Student: The target is protein deglycase: MAAKRALVILAKGAEEIETVVPTDLLRRAGITVTVAGLTCKGPVTCSRDVVICPDCSLEDAAKQGPYDVIVLPGGNLGAQNLAEVPQLC

The starting nanobody, numbered sequentially along its chain, is: QVQLVESGGGLVQAGGSLRLSCAASESSFRILFFGWFRQAPGPEREFVATILRSGAFAYYRNSVKGRFTISRDNAKNTVYLQMNNMKPEDTAVYYCAAATYGGILTLGGYDYWGQGTQVTVSS

A model of the two together, with the target as the first chain:
């Protein structure tokens, strides 16, 4: 059986609920979920100051796959960081 | 509010190349991904490729990886799909789409859609 895989892209200012809830639900469904930081694998401060540690960087996650789903959590500040060229860690 | 217009479709021989363009009427900071989907007779619309607005991340359907390249020209608000080494199974109507957030590999993750452009690959 081929395992299903999901990618969750996490940037500074993202909504915690939209990051954590999909991750939890997909993992409960037996899907392998990678949470990838937009710029690096270090801790990410989300829109309500919850700090989430991604599993790897987006660059590293892009070398993996295939992914069956890719989730883009909301958040105005997170959306701006996703739209801009990331700065180095 | 955003209108997407595809162009560049047509007839191509197997092994050939074709470049699709998708012009966006305006840019919104809320639109973060641009994607290409396709629909052949029978099956529902399927994911082909998607690109982050910044260009820092692109993702491809496995069957087109290495043959297709998605790219973006921010100055022209235009997304491209370069299709090389084309095969008869690539024959479909190709749709450009734009996403704000959600699942970006599925139809439901995209809020804005073009009307489609026909691509036909002859053997």
């Amino acid at each position: 059986m081929a395992a299903k895989r999901a990618l969750v892209i996490l940037a500074k200012g993202a909504e915690e609920i939209e990051t954590v809830v999909p991750t939890d639900l997909l993992r409960r469904a037996g899907i392998t979920v990678t949470v990838a930081g937009l710029t690096c694998k270090g801790p990410v401060t989300c829109s309500r100051d919850v700090v989430i540690c991604p599993d790897c960087s987006l660059e590293d996650a892009a070398k993996q796959g295939p992914y069956d789903v890719i989730v883009l959590p909301g958040g105005n500040l997170g959306a701006q960081n996703l739209a801009e060229v990331p700065q180095l860690c | 509010q955003v209108q997407l217009v595809e162009s560049g479709g047509g007839l191509v021989q197997a092994g050939g190349s074709l470049r699709l363009s998708c012009a966006a009427s305006e840019s919104s900071f809320r639109i973060l991904f641009f994607g290409w989907f396709r629909q052949a007779p029978g099956p529902e619309r399927e994911f082909v490729a998607t690109i982050l607005r910044s260009g820092a991340f692109a993702y491809y359907r496995n069957s087109v990886k290495g043959r297709f390249t998605i790219s973006r020209d921010n100055a022209k608000n235009t997304v491209y799909l370069q299709m090389n080494n084309m095969k008869p199974e690539d024959t479909a109507v190709y749709y450009c789409a734009a996403a704000t957030y959600g699942g970006i590999l599925t139809l439901g993750g995209y809020d804005y859609w073009g009307q489609g452009t026909q691509v036909t690959v002859s053997s």

Tutor: Every structure and binding outcome here is computed rather than measured.

Student: The first step is S54N, in the binder's CDR2. The serine only grazes target L82, A83, E84 and V85. What happens?

Tutor: The mutation is predicted to impair binding. The variant has no reliable placement on the target, so contacts cannot explain why. The starting design remains the running best.

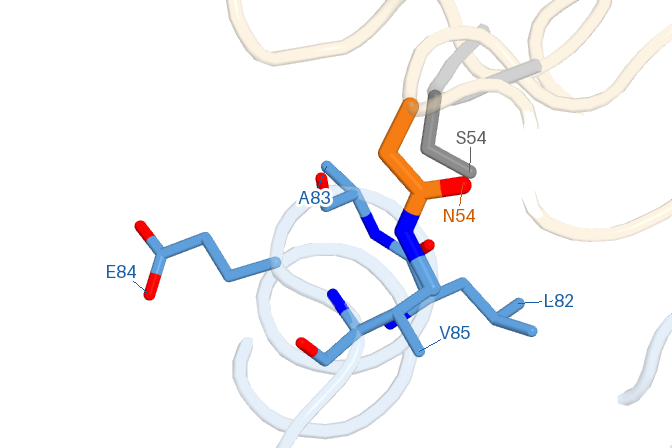
S54N near target L82, A83, E84 and V85, with the old side chain gray, the new one orange and target residues blue. In every panel, a dashed line is a polar contact in that particular model; only those that persist from model to model count as bonds in the text.

Student: In CDR3, I104 rests against target I70 and shares a backbone hydrogen bond with it. What does I104M do?

Tutor: It is computed to be unfavorable and is dropped. Methionine could make the same backbone bond, but the binding geometry is too uncertain to show a cause.

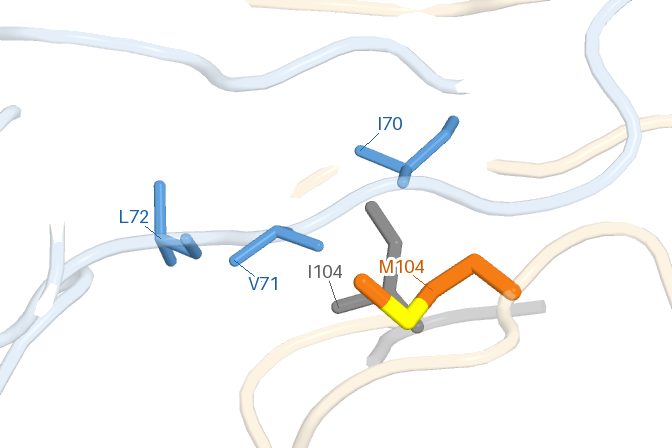
I104M beside target I70, V71 and L72.

Student: And I104V, which shortens that same side chain against target I70?

Tutor: This variant is also less likely to bind, by the model, and finds no convincing position. Valine may bury too little surface, though that is only an inference.

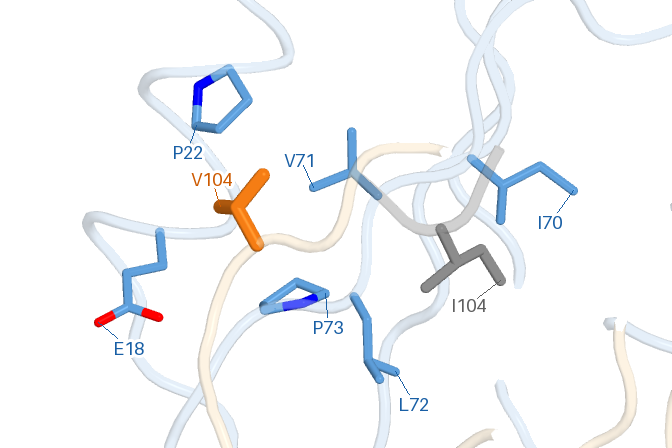
I104V, laid onto the earlier design's pose, with target E18, P22 and I70 to P73.

Student: Next door, binder G103 makes only faint contact with target I70. How does G103L fare?

Tutor: The modelled interface improves greatly, and G103L is carried forward. The leucine lies against target V71, and binder I104 gains contact with target L72. Leucine probably adds hydrophobic burial, and replacing a flexible glycine may also steady the loop.

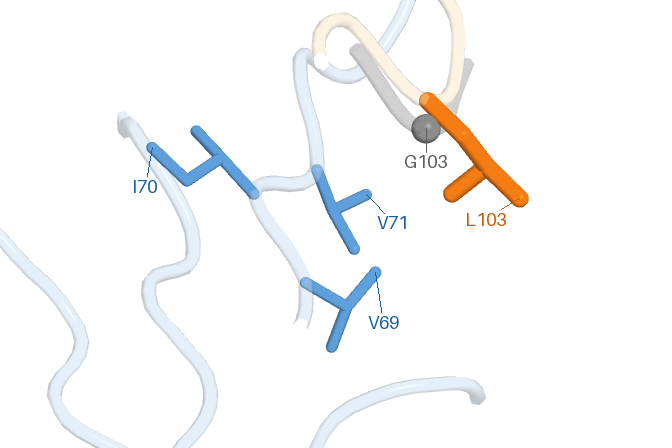
G103L alongside target V69, I70 and V71.

Student: Then comes L32A/S54N/I104M. In the running best, CDR1 residue L32 contacts target L72, N76 and A79. Binder S54 meets target A83, and binder I104 meets target I70 and L72, with backbone hydrogen bonds to A83 and I70 respectively.

Tutor: Together they are predicted to improve binding, giving a new running best. A32 only brushes target L72 and L82, N54 settles against L82, and M104 keeps the bond and contact with I70. Target I9 now meets binder F57 instead of F33, and binder F29 loses target Q80. Two of these mutations were unfavorable alone in the starting design, so context seems to matter, and none can be credited separately.

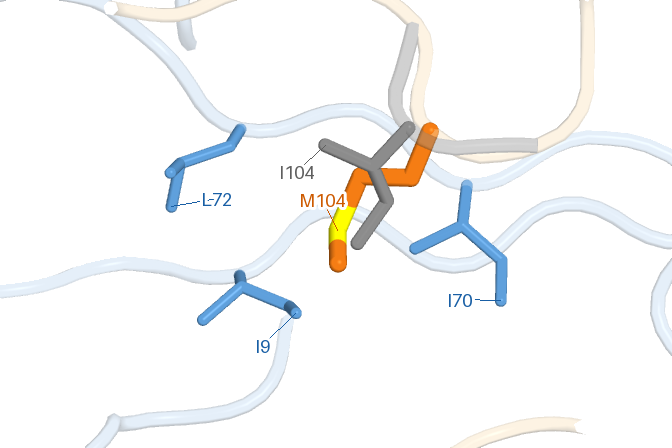
I104M with target I9, I70 and L72.

Student: What about Y59F/G102A/L105A? Binder Y59 contacts target Y67 and I70 and hydrogen-bonds to the Y67 backbone. In CDR3, G102 shares a backbone bond with target L72, and L105 covers target V69 and I70.

Tutor: The modelled interface deteriorates sharply, leaving no dependable bound arrangement. Removing the tyrosine hydroxyl, crowding the glycine site or shrinking the leucine could each contribute.

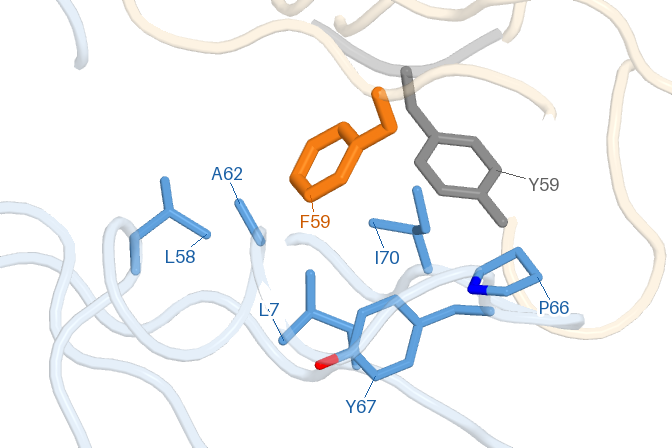
Y59F among target L7, L58, A62, P66, Y67 and I70.

Student: The next step is L52G/F57W/Y101F. In CDR2, L52 touches target L82, while F57 sits among target L7, I9, L58, A62 and I70. In CDR3, Y101 lies against target G74.

Tutor: This is computed to be strongly unfavorable, and the binder cannot be placed with confidence. Tryptophan may be too large for the hydrophobic patch, and glycine gives up the leucine's contact, but these effects are not separated.

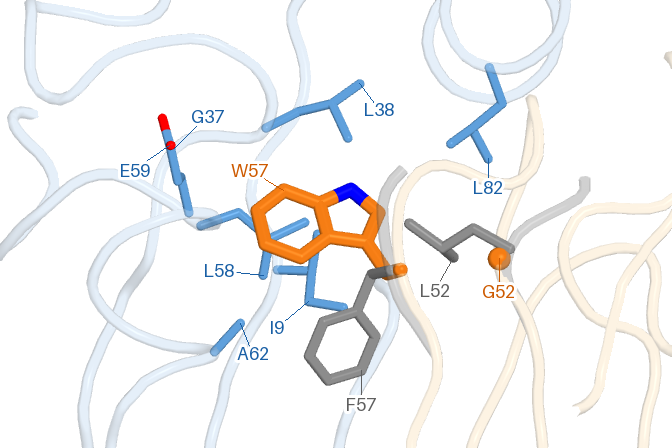
F57W and L52G, laid onto the earlier design's pose, with target I9, L38, L58, A62 and L82.

Student: What if Y101A alone removes the ring that lies against target G74?

Tutor: Predicted binding is essentially unchanged, and the running best stays. Alanine only skims target L72, P73 and G74, which suggests that the ring's contact contributes little.

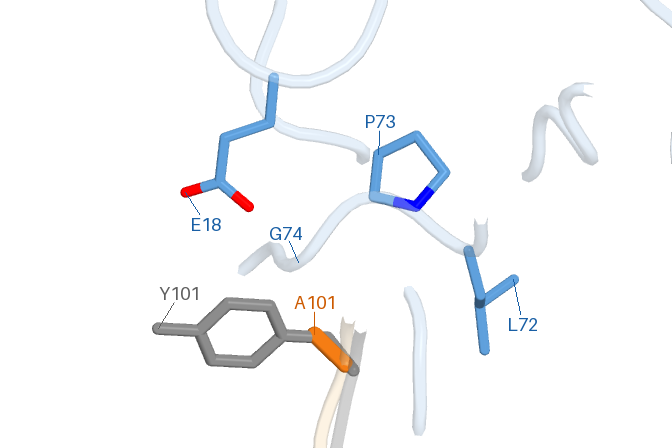
Y101A near target E18, L72, P73 and G74.

Student: And Y101F, which keeps the ring by target G74 but removes its hydroxyl?

Tutor: It is computed to be about neutral and is not kept. Phenylalanine preserves the G74 contact. The earlier loss with L52G/F57W/Y101F therefore more likely involves its CDR2 mutations.

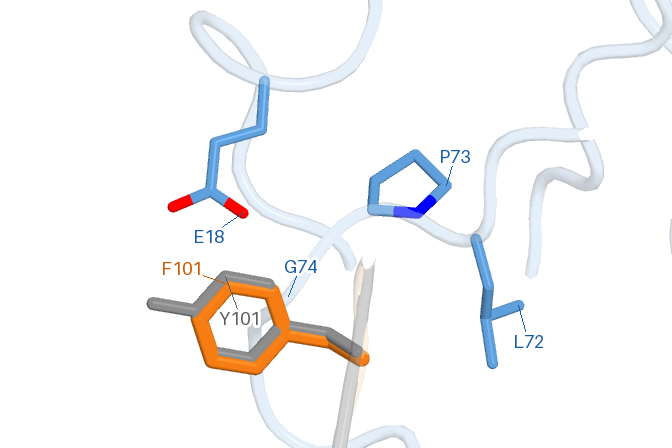
Y101F near target E18, L72, P73 and G74.

Student: How about S28T/A99G/L103N? Binder S28 and A99 have no consistent target contact, and in the running best L103 now only grazes target V69, I70 and V71.

Tutor: The modelled interface holds roughly level, so nothing is carried forward. T28 and G99 still lack steady contacts, while N103 hydrogen-bonds to the backbone of target I70. That bond may offset losing the leucine, so position 103 apparently need not be hydrophobic here.

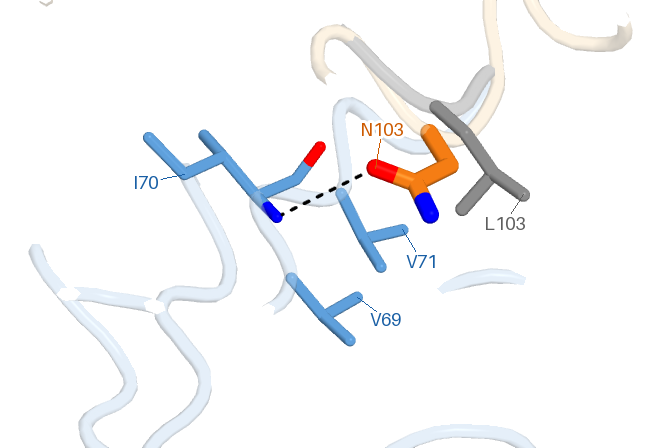
L103N alongside target V69, I70 and V71.

Student: Next is L52F/N54H/G102P. Binder L52 and N54 both lean on target L82, and G102 has its backbone bond with target L72.

Tutor: By the model, this design is far less likely to bind, and no clear docking emerges. Proline lacks an amide hydrogen and restricts the backbone, so it could disrupt the pairing with L72. The two new rings might also crowd L82.

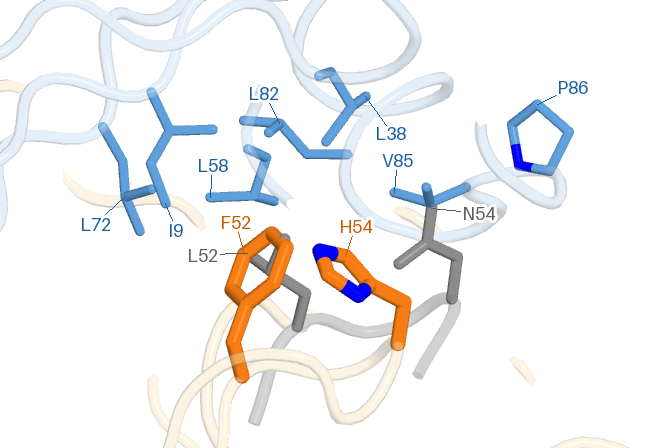
L52F and N54H with target I9, L38, L58, L72, L82 and V85.

Student: Y59V/Y101F/L103K changes the binder's contacts with target Y67 and I70, with G74, and, more loosely, with V69 to V71. What follows?

Tutor: It is predicted to impair binding severely, with no trustworthy placement. Since Y101F is neutral alone, suspicion falls on losing the ring and hydrogen bond of Y59, or on putting a charged lysine beside hydrophobic target residues.

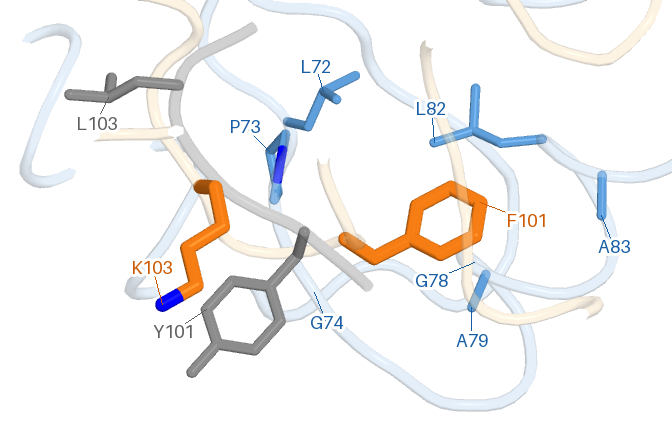
Y101F and L103K with target L72, P73, G74, A79 and L82.

Student: In CDR1, R30 lightly touches target N76 and A79. What does R30K do?

Tutor: Predicted binding hardly moves, and arginine stays. Lysine keeps the positive charge and just brushes target G78, as might be expected at the rim of an interface.

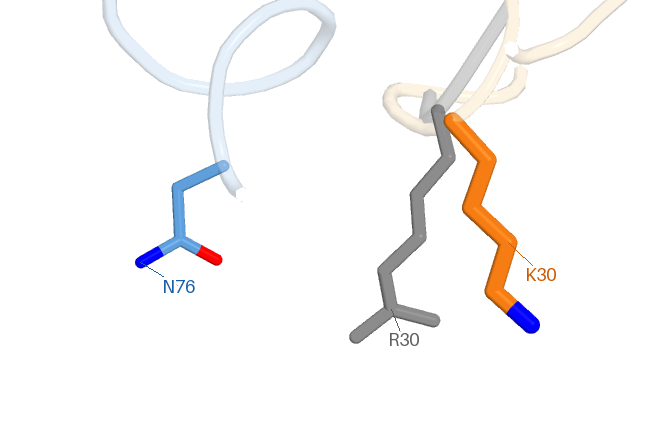
R30K near target N76.

Student: What about Y59L/L103I/L105F? Binder Y59 bonds to target Y67 and contacts I70, L103 skims target V69 to V71, and L105 rests on V69 and I70.

Tutor: The combination is computed to be highly unfavorable, and its bound geometry is unresolved. All the new side chains are hydrophobic, so shape or the missing Y59 hydrogen bond probably matters more than greasiness alone.

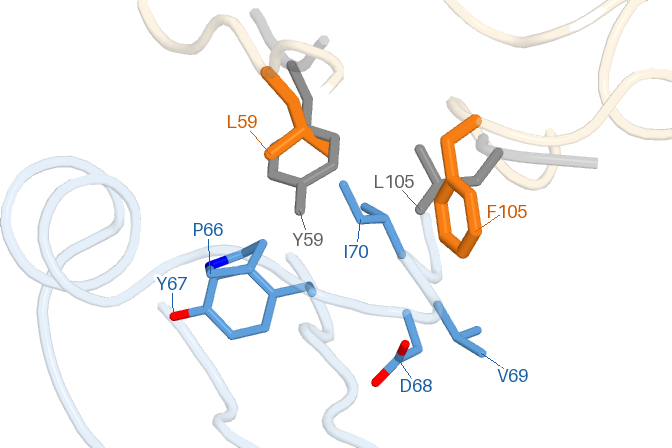
L105F and Y59L beside target P66, Y67, D68, V69 and I70.

Student: Y59I changes only that tyrosine, with its bond to the target Y67 backbone and its contacts with Y67 and I70. How does it fare?

Tutor: The modelled interface deteriorates. Isoleucine retains target I70 but loses both the contact and the hydrogen bond with Y67. Tyrosine seems to suit this site because it offers a broad hydrophobic face and a polar tip together.

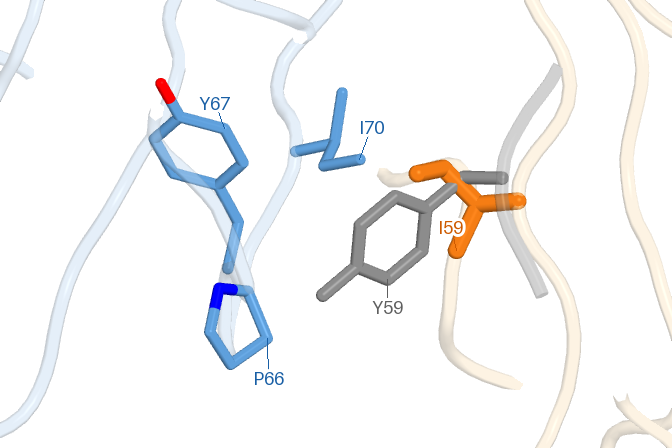
Y59I with target P66, Y67 and I70.

Student: Then there is L52I/G102P/L105Q. Binder L52 meets target L82, G102 pairs with the backbone of target L72, and L105 covers target V69 and I70.

Tutor: The model makes binding much less likely and gives no settled orientation. Proline may again disturb the backbone pairing, although a polar glutamine on a hydrophobic surface, or different branching at position 52, could also hurt.

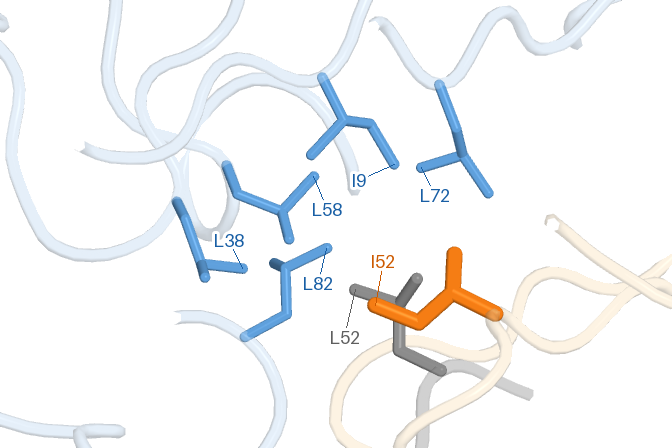
L52I among target I9, L38, L58, L72 and L82.

Student: What happens with F33Y/Y101Q/L103P? In CDR1, F33 contacts target L72, while binder Y101 meets target G74 and L103 grazes target V69 to V71.

Tutor: The result is computed to be about neutral, and the running best stands. Y33 keeps target L72, Q101 keeps G74 and adds a hydrogen bond to target E18, and P103 makes the same light contacts as leucine. The new bond brings no evident net gain, and the loop appears to accommodate proline at 103.

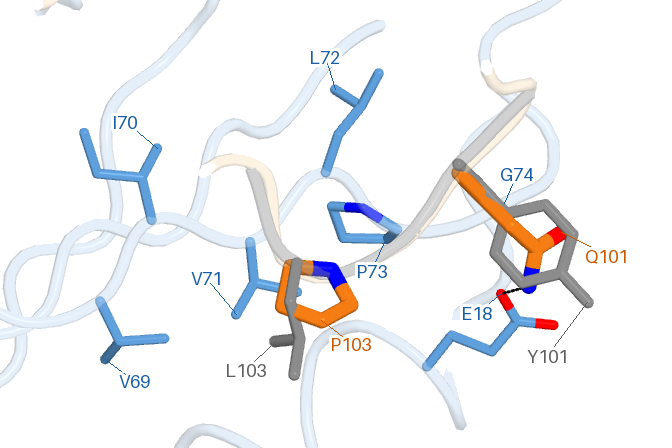
Y101Q and L103P with target E18 and V69 to G74.

Student: And G102W by itself, at the glycine that shares a backbone bond with target L72?

Tutor: It is predicted to impair binding greatly. Tryptophan reaches target E18, but the bond with L72 is gone. Glycine probably permits a close approach or a backbone shape that larger residues hinder, which would also fit the combinations containing alanine or proline here.

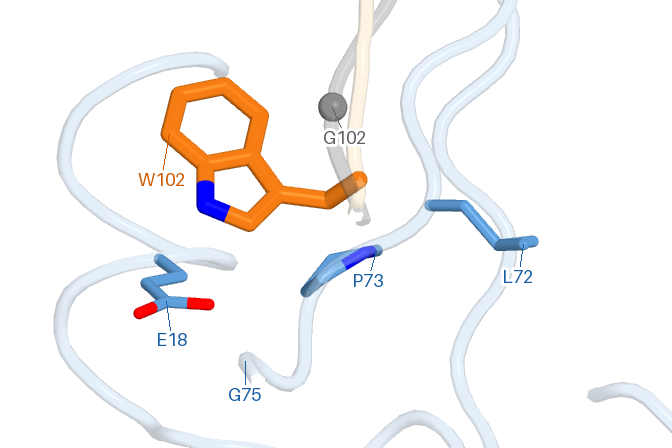
G102W near target E18, L72, P73 and G75.

Student: How does N54T/G102A/L103I do? Binder N54 leans on target L82, G102 bonds to target L72, and L103 lightly meets target V69 to V71.

Tutor: The modelled interface deteriorates badly, with no credible bound position. G102A is a plausible cause, since every variant replacing that glycine suffers a large predicted loss, but this step does not isolate it.

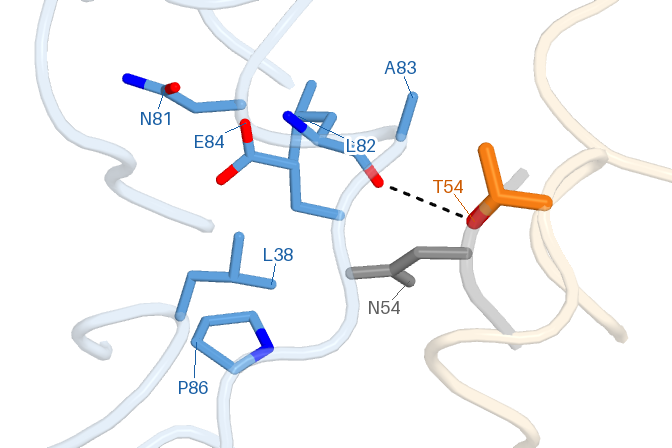
N54T with target L38, N81, L82, A83, E84 and P86.

Student: Which design is best overall?

Tutor: The one carrying L32A/S54N/G103L/I104M. It has a confidently modelled interface and is predicted to bind far better than the start.

Its sequence is: QVQLVESGGGLVQAGGSLRLSCAASESSFRIAFFGWFRQAPGPEREFVATILRNGAFAYYRNSVKGRFTISRDNAKNTVYLQMNNMKPEDTAVYYCAAATYGLMLTLGGYDYWGQGTQVTVSS

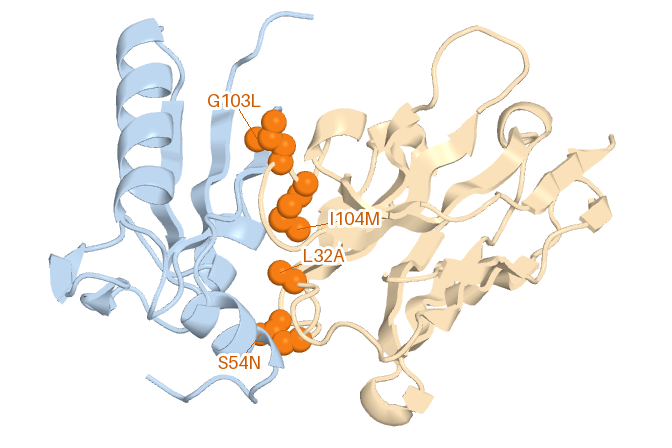
The whole final complex, with the target pale blue, the binder pale orange and the L32A/S54N/G103L/I104M side chains as orange spheres.

Student: So what does this target want from a binder?

Tutor: The predictions favor a CDR3 that runs along the target's backbone, with binder positions 102 and 104 hydrogen-bonded to target L72 and I70. They favor glycine at 102, and hydrophobic side chains at 104 and 105 over target I70 and V69. At 103, leucine is much better than glycine, though asparagine and proline are tolerated in combinations. Positions 30 and 101 accept the single substitutions tried.

Around that pairing, the best model places binder F57 in the hydrophobic patch of target L7, I9, L58, A62 and I70, with binder Y59 bonded to the target Y67 backbone. Binder L52 and N54 cover target L82, and an aromatic ring at 33 meets target L72.

The predictions argue most directly against replacing binder G102 or Y59. Changes at 52, 57 and 105 also look risky, though they appear only in combinations. N54 and M104 are favored only as part of a set, so neither should be expected to help binding alone.